Interviewer: The target is a 2Fe-2S iron-sulfur cluster-binding protein from Novosphingobium, or possibly one domain of it. Its sequence is: MTKVTFQLHDGTTRTIEAGPDTNLMRVAVENDVPGINGECNGCTTCATCKVQVAESWYARLPEADEIEDSLLEDTAPRTRLSCQIAITPDLDGLTVAVPISQYA

The starting binder is a nanobody: QVQLQESGGGLVQAGGSLRLSCAASERISSNYYMGWFRQGPGKEREFAAAIYLSSGITYYADSVKGRFTISRDNDKNTVYLQMNSLKPDDTAVYYCAAVSRDYGRNSRREKGYKYWGQGTQVTVSS

This is the structural model for those sequences.
Amino acid sequence: MTKVTFQLHDGTTRTIEAGPDTNLMRVAVENDVPGINGECNGCTTCATCKVQVAESWYARLPEADEIEDSLLEDTAPRTRLSCQIAITPDLDGLTVAVPISQYA
Amino acid sequence: QVQLQESGGGLVQAGGSLRLSCAASERISSNYYMGWFRQGPGKEREFAAAIYLSSGITYYADSVKGRFTISRDNDKNTVYLQMNSLKPDDTAVYYCAAVSRDYGRNSRREKGYKYWGQGTQVTVSS
Repeated sequence: MTKVTFQLHDGTTRTIEAGPDTNLMRVAVENDVPGINGECNGCTTCATCKVQVAESWYARLPEADEIEDSLLEDTAPRTRLSCQIAITPDLDGLTVAVPISQYA
Repeated sequence: QVQLQESGGGLVQAGGSLRLSCAASERISSNYYMGWFRQGPGKEREFAAAIYLSSGITYYADSVKGRFTISRDNDKNTVYLQMNSLKPDDTAVYYCAAVSRDYGRNSRREKGYKYWGQGTQVTVSS
């Protein structure tokens, strides 16, 4: 069981308990977190699942692969694709912010 | 603006060693990758090694793993590349590069690096 927190743009937060064998984007979509669309259903071609990872958590994540990094050029600092963040027990308490737009 | 200056290049016989240095002109946050890329004659520039300054975790291209060692001295804003068991194929201009991890998410990806040195020539004779 892994708790993840989404910080929404209206200043509210949502904390969701997630099981194994999923990723952060799927958790958001399945719990109707606004601002994360997942249009490509978890592949890296659409980049509509951006989150900004909290500063205290960012260095703890594995590196993005070359494809993810290339899709995130010119984005806000600490941006990752949530579909590329697998839910594991060591991420319990992970906090991310949902950006205003997936096109920023 | 960060300026990077490489030093330590030169001519060495195969099987020999060299140590490259890369000094930054000002203090760099520990939240940076610093790394080395190299460009041999007629080839594309390729990744050789990188280090994440905060954790000290290192990354190596397969072609240099076991022979090259990257290290850091954060107090001197300097990274080093110790190159052992050099081969003629290691002949290249070696470039130091840096990027904040906030914006560069992959230590091996050349296009993610923001700051580049002028390069230092390493020539390995047979």

Where on the target does it sit?

Designer: On an acidic patch of helices and loops that includes E63, E66, D69 and E73, along with Y58, A59, L72, P77 and R78. The nanobody reaches it mainly through CDR3, the third of its binding loops. All structures and effects here come from computation, not experiment. Numbering is sequential along each chain and follows no antibody scheme.

Interviewer: What does I57V, in the binder's CDR2, do?

Designer: It is predicted to be neutral. Neither isoleucine nor the smaller valine keeps a steady contact with the target, so there seems little to gain or lose. The starting nanobody remains the best design so far.

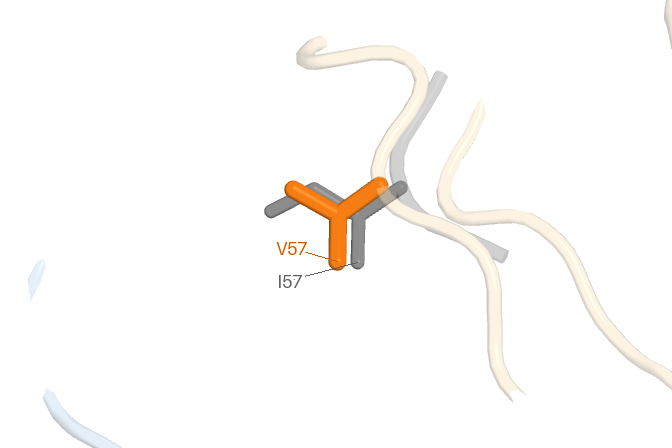
I57V, with the old side chain gray and the new one orange; target residues, blue in close-ups, are too distant to appear here. Throughout, dashed lines are the polar contacts of just the one model drawn; the discussion ignores those that don't recur across predictions.

Interviewer: And Y52F in CDR2 with S107P in CDR3?

Designer: That variant is a far poorer predicted binder. Binder Y52 rests against target A59, while S107 hydrogen-bonds to target E63 through both backbone and side chain. Proline has neither an amide hydrogen nor a hydroxyl, which could explain it, but the variant has no reliable pose and either swap may contribute.

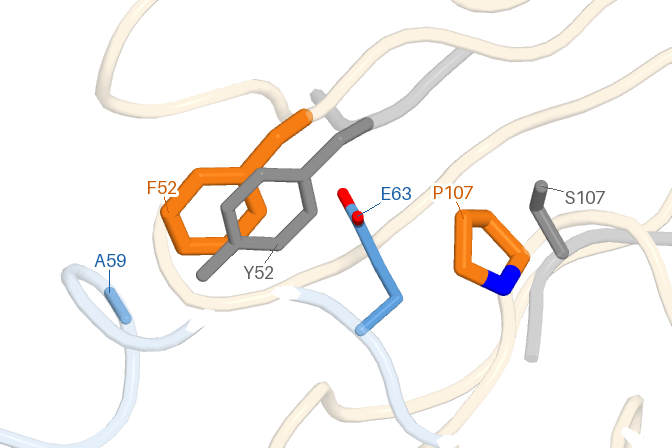
S107P and Y52F, with target A59 and E63.

Interviewer: What about D102S with R105K, both in CDR3?

Designer: Predicted binding is about the same, so neither is kept. Serine preserves the backbone hydrogen bond to target R78. Lysine retains arginine's backbone bonds to target A64 and D69 and its packing against D69 and L72, but loses the D69 salt bridge and the bonds to T75 and T79. Binder R101 also comes near the like-charged target R80. Backbone bonds and packing may be what matters most at these two positions.

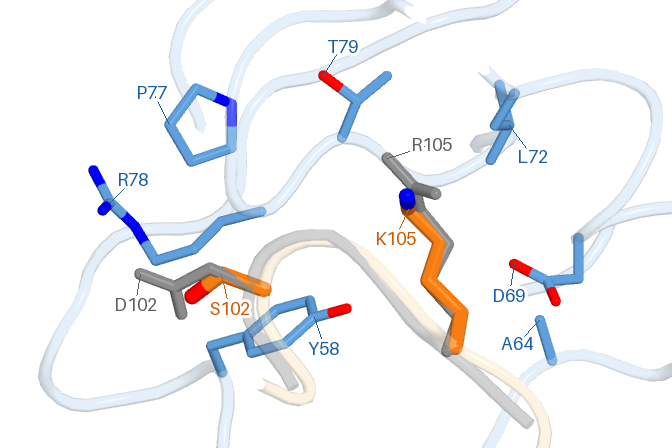
R105K and D102S, with target residues including A64, D69, L72 and R78.

Interviewer: How does S107G with K111L fare in that loop?

Designer: It underperforms badly in silico, with no dependable pose. Glycine removes the hydroxyl that bonds to target E63, and leucine removes a positive charge that just grazes target E73. Both losses seem ill-suited to an acidic surface, though their effects can't be separated.

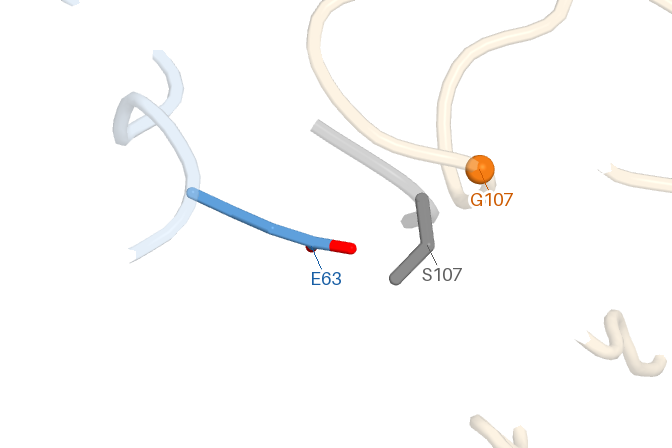
S107G, with target E63.

Interviewer: Suppose Y33F in CDR1 comes with Y103F in CDR3?

Designer: The pair is predicted to be deleterious. Binder Y33 lies against target E63 and hydrogen-bonds to it, while Y103 leans on target P77. Phenylalanine keeps each ring but drops its hydroxyl, so at least one hydroxyl probably helps in this design. The new contacts are too uncertain to say which.

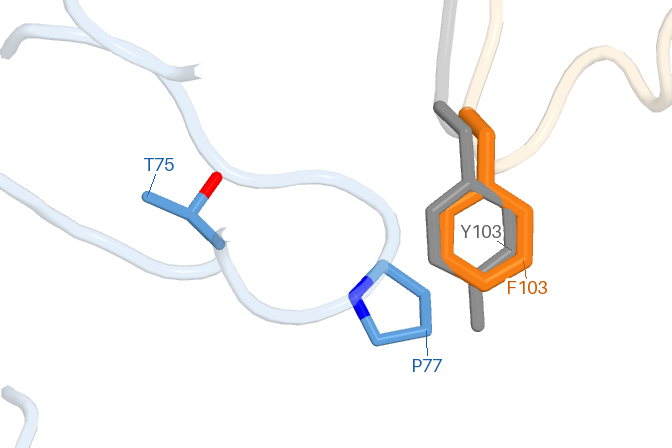
Y103F, with target T75 and P77.

Interviewer: What happens with R101K and R105S in CDR3?

Designer: By the model, that variant is much less likely to bind. Binder R101 lies against target Y58 and bonds to the backbone of L61, which the shorter lysine may not reach. Serine at 105 has neither the charge to pair with target D69 nor the length to cover L72. These are inferences, since no clear pose emerges.

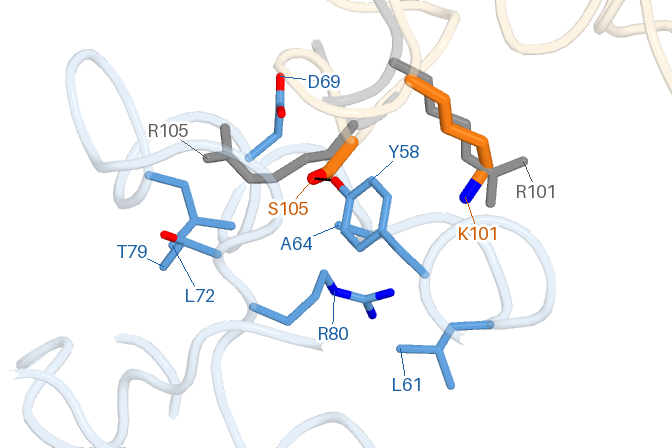
R105S and R101K, with target residues including Y58, L61, D69 and L72.

Interviewer: And Y103N alone?

Designer: It is predicted to diminish binding. An aromatic ring makes a good partner for a proline such as target P77, and small, polar asparagine offers no comparable face. Lost packing is the likely cause, although the variant can't be placed with confidence.

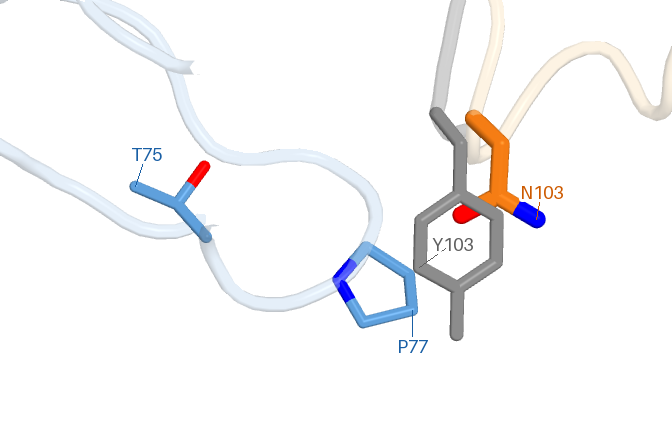
Y103N, with target T75 and P77.

Interviewer: What of Y33T in CDR1 with Y59D in CDR2?

Designer: Together they are predicted to be strongly deleterious. Both binder tyrosines sit against target E63. Threonine is much shorter, and aspartate would bring a negative charge toward that glutamate. Lost packing and repulsion are both plausible, but there is no trustworthy pose to check them against.

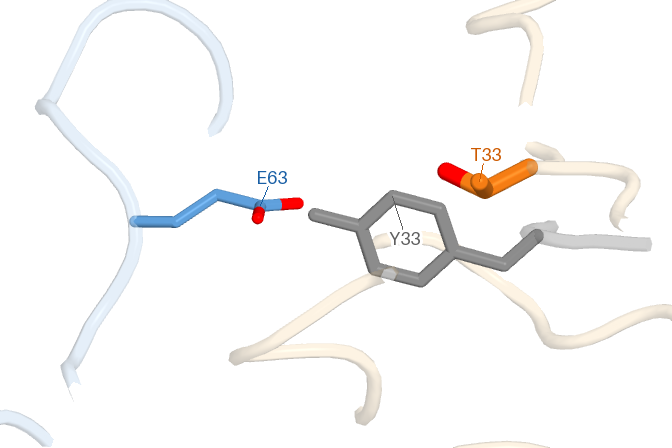
Y33T, with target E63.

Interviewer: How about S107A by itself?

Designer: It is a poorer predicted binder, and its placement is uncertain. Alanine could still offer a backbone bond to target E63, but it lacks serine's hydroxyl. Because this swap stands alone, it suggests that the side-chain bond to the carboxylate matters in its own right.

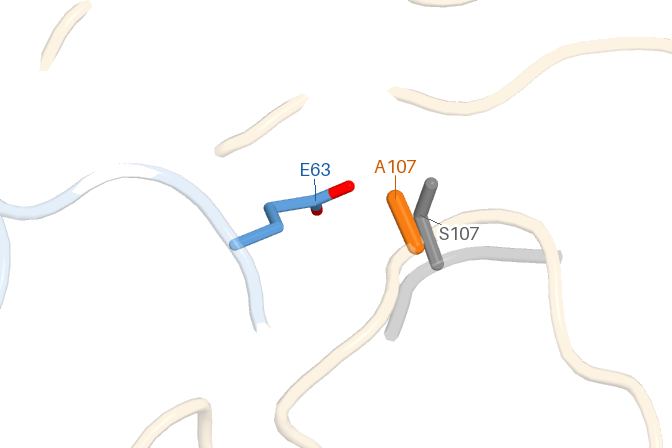
S107A, with target E63.

Interviewer: What do D102F and R105I do in CDR3?

Designer: They are predicted to diminish binding sharply. Binder D102 lies along target P77 and R78, and R105 pairs with target D69. Two hydrophobic side chains would probably cover this charged surface without satisfying its polar groups, though the model settles on no arrangement that shows it.

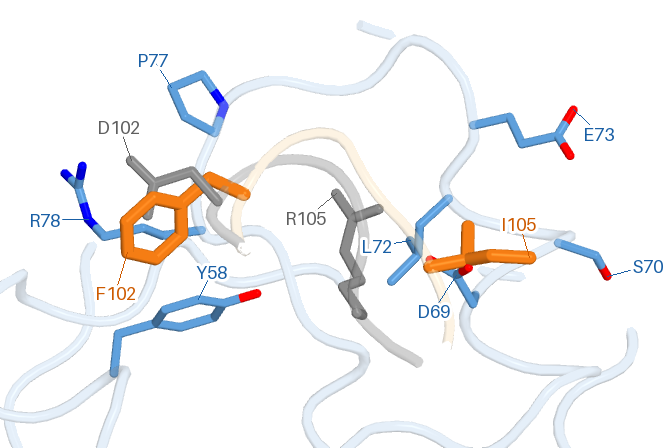
R105I and D102F laid onto the earlier design's pose, with target residues including D69, L72, P77 and R78.

Interviewer: And Y59I combined with Y103F?

Designer: That variant underperforms heavily in silico and has no reliable pose. Isoleucine replaces the flat ring beside target E63 with a branched chain, and the ring on target P77 loses its hydroxyl. Y103F again comes with a partner, so its own share is unknown.

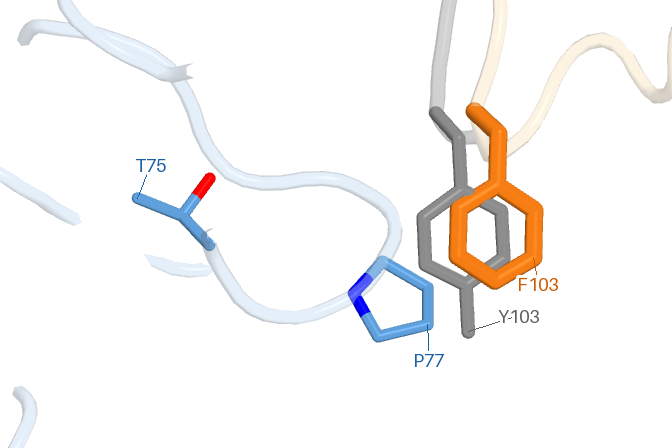
Y103F, with target T75 and P77.

Interviewer: What does the single swap R101Y give?

Designer: A far poorer predicted binder. Arginine is flexible enough to lie along target Y58 while bonding to the L61 backbone, and its charge complements the acidic site. A stiff, neutral tyrosine presumably can't fill those roles, though its own contacts are unresolved.

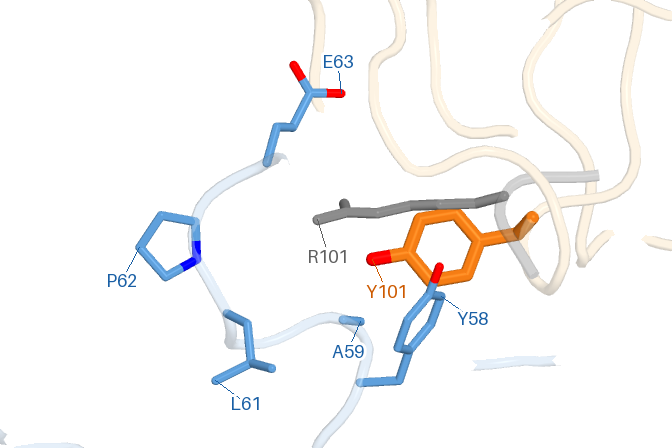
R101Y, with target Y58, A59, L61, P62 and E63.

Interviewer: How about Y59W in CDR2 with R109K in CDR3?

Designer: The model makes this variant much less likely to bind. Binder R109 stretches over target E66, D69 and S70, forming salt bridges with D69 and E73. Lysine keeps the charge but lacks the broad guanidinium group that can span carboxylates, and tryptophan may crowd target E63. Without a firm pose, either explanation is possible.

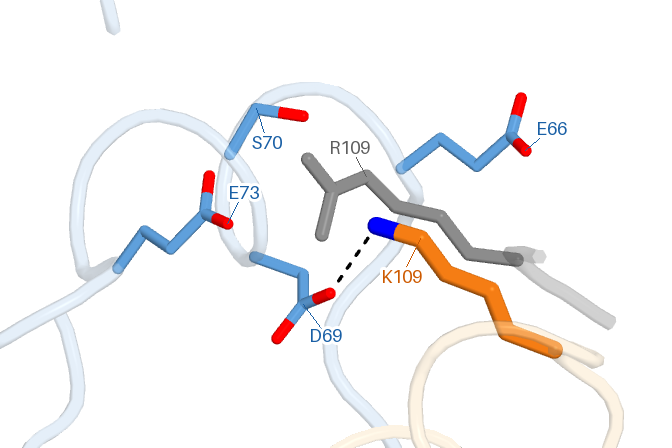
R109K, with target E66, D69, S70 and E73.

Interviewer: What about G104L with S107G, both in CDR3?

Designer: The combination is predicted to be highly deleterious. Binder G104 only brushes target D69, and leucine adds bulk there, while glycine at 107 gives up the hydroxyl bond to target E63. That loss fits the S107A result, but this variant has no clear pose and doesn't isolate either swap.

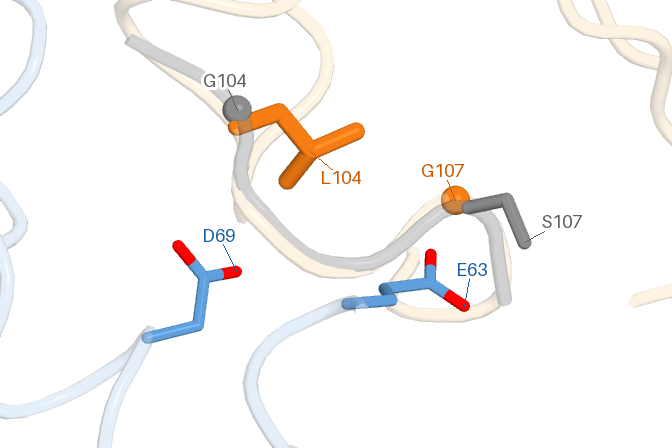
S107G and G104L, with target E63 and D69.

Interviewer: And the neighbouring swaps Y103R and G104A?

Designer: They underperform by a wide margin in silico. Arginine replaces the ring on target P77, and alanine adds a methyl near target D69. Losing the ring would be consistent with Y103N, although the new contacts are unknown and alanine could also play a part.

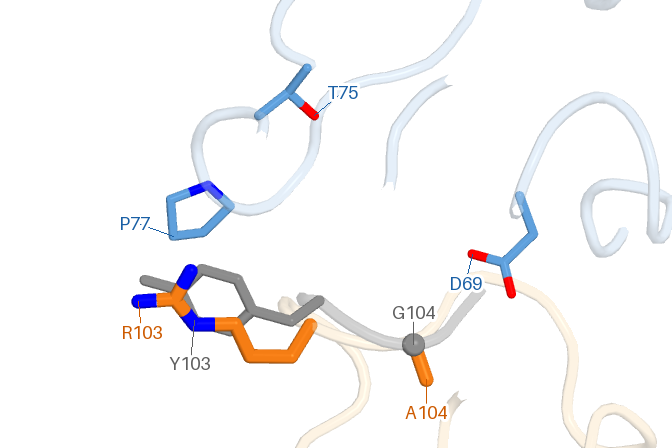
Y103R and G104A, with target D69, T75 and P77.

Interviewer: What happens with M34V in CDR1 and S55T in CDR2?

Designer: They are predicted to boost binding, and both carry forward in the new best design so far. Binder position 34 has no lasting target contact before or after. Threonine at 55 just reaches target A59, where serine had no steady contact, and binder R101 ends up near the like-charged target R80. These contacts don't explain the gain. The two beta-branched residues might help shape the loops, but that is conjecture.

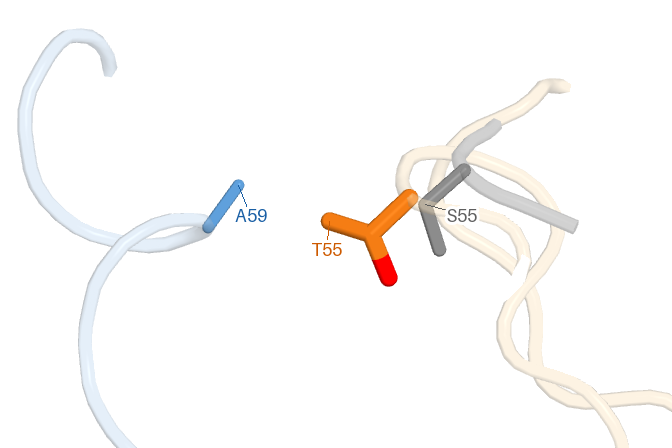
S55T, with target A59.

Interviewer: On that background, what does Y103D do?

Designer: It makes a much poorer predicted binder, so tyrosine stays. Aspartate removes the ring from target P77 and adds negative charge facing an already acidic site. The pose is uncertain, but that charge may be why the drop is larger than with asparagine in the earlier design.

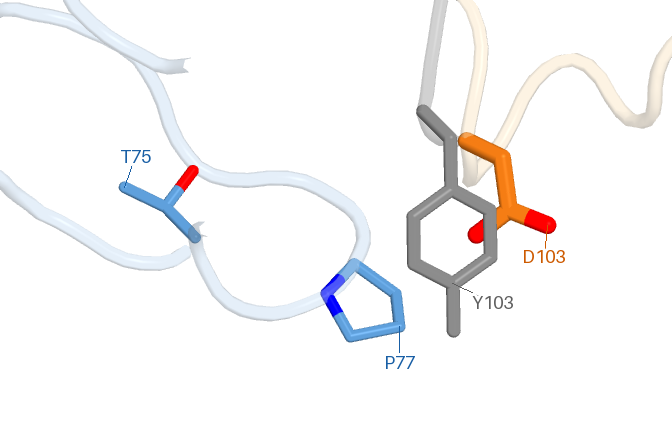
Y103D, with target T75 and P77.

Interviewer: And G104L alone?

Designer: It is predicted to be beneficial and joins the best design so far. Where glycine skimmed target D69, the leucine backbone hydrogen-bonds to target Y58. Binder R101 loses its own backbone bond to Y58 but gains packing on target A59. Binder D102 gains a salt bridge with target R78, while nearing the like-charged E55. Meanwhile, target E63 loses its hydrogen bond from binder Y33 and its packing with binder Y59.

The leucine side chain gains no packing of its own, so the benefit probably comes from reseating the loop. This also points to S107G as the liability in their earlier pairing, although the background differs.

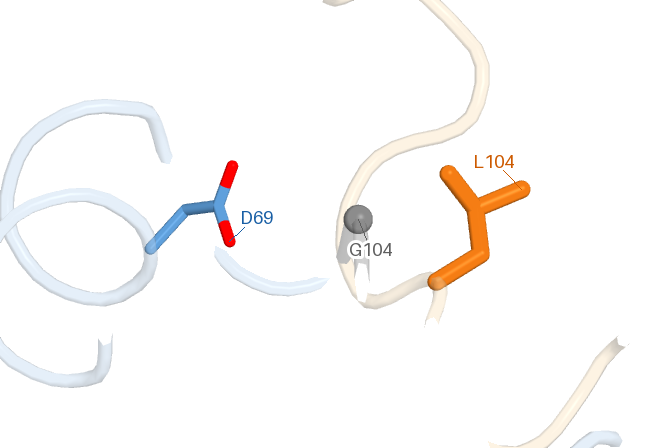
G104L, with target D69.

Interviewer: What does I57V do in this design?

Designer: It performs about the same in silico and isn't kept. As before, neither side chain at this CDR2 position makes steady contact with the target.

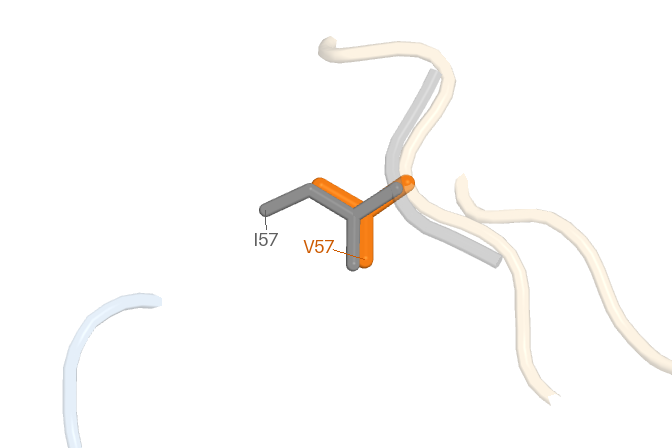
I57V, with no target residue near enough to be drawn.

Interviewer: Which design is best overall?

Designer: The one carrying M34V, S55T and G104L. It is a far better predicted binder than the start, with moderate confidence in its modelled interface. Its sequence is: QVQLQESGGGLVQAGGSLRLSCAASERISSNYYVGWFRQGPGKEREFAAAIYLSTGITYYADSVKGRFTISRDNDKNTVYLQMNSLKPDDTAVYYCAAVSRDYLRNSRREKGYKYWGQGTQVTVSS

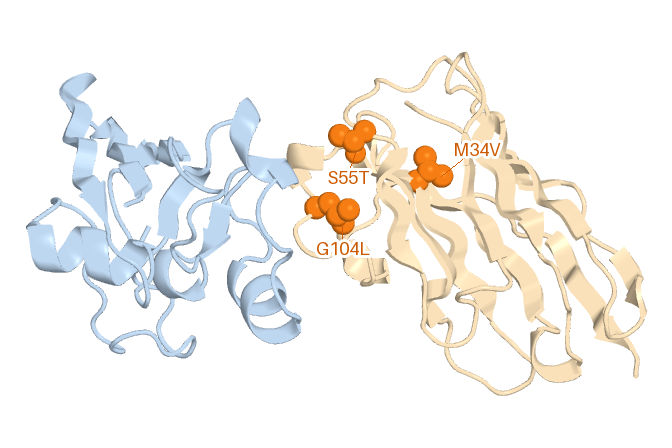
The final complex, with the target pale blue, the binder pale orange and the side chains that differ from the start as orange spheres.

Interviewer: So what does this target want from a binder?

Designer: The predictions favor an interface carried by CDR3, with Y52 in CDR2 resting on target A59. Single swaps give the firmest guidance: arginine at 101 against target Y58 and A59, tyrosine at 103 on target P77, leucine over glycine at 104, and serine at 107 bonding to target E63.

Long, positive side chains appear to suit binder positions 105 and 109, where both arginines form salt bridges with target D69. That evidence comes from paired swaps, and lysine at 105 is tolerated alongside serine at 102. Hydrogen bonds to the target's backbone also persist, from binder 102 to R78 and from binder 105 and 106 to A64. Outside CDR3, V34 and T55 are favored as a pair, for reasons the contacts leave open.

The predictions argue against removing the hydroxyl at 107, putting tyrosine at 101, or trading the ring at 103 for a small polar residue, especially an acidic one. More tentatively, they disfavor short or hydrophobic residues at 105, lysine at 109, and replacing the tyrosines at 33 and 59, although those two no longer make steady target contacts in the final model.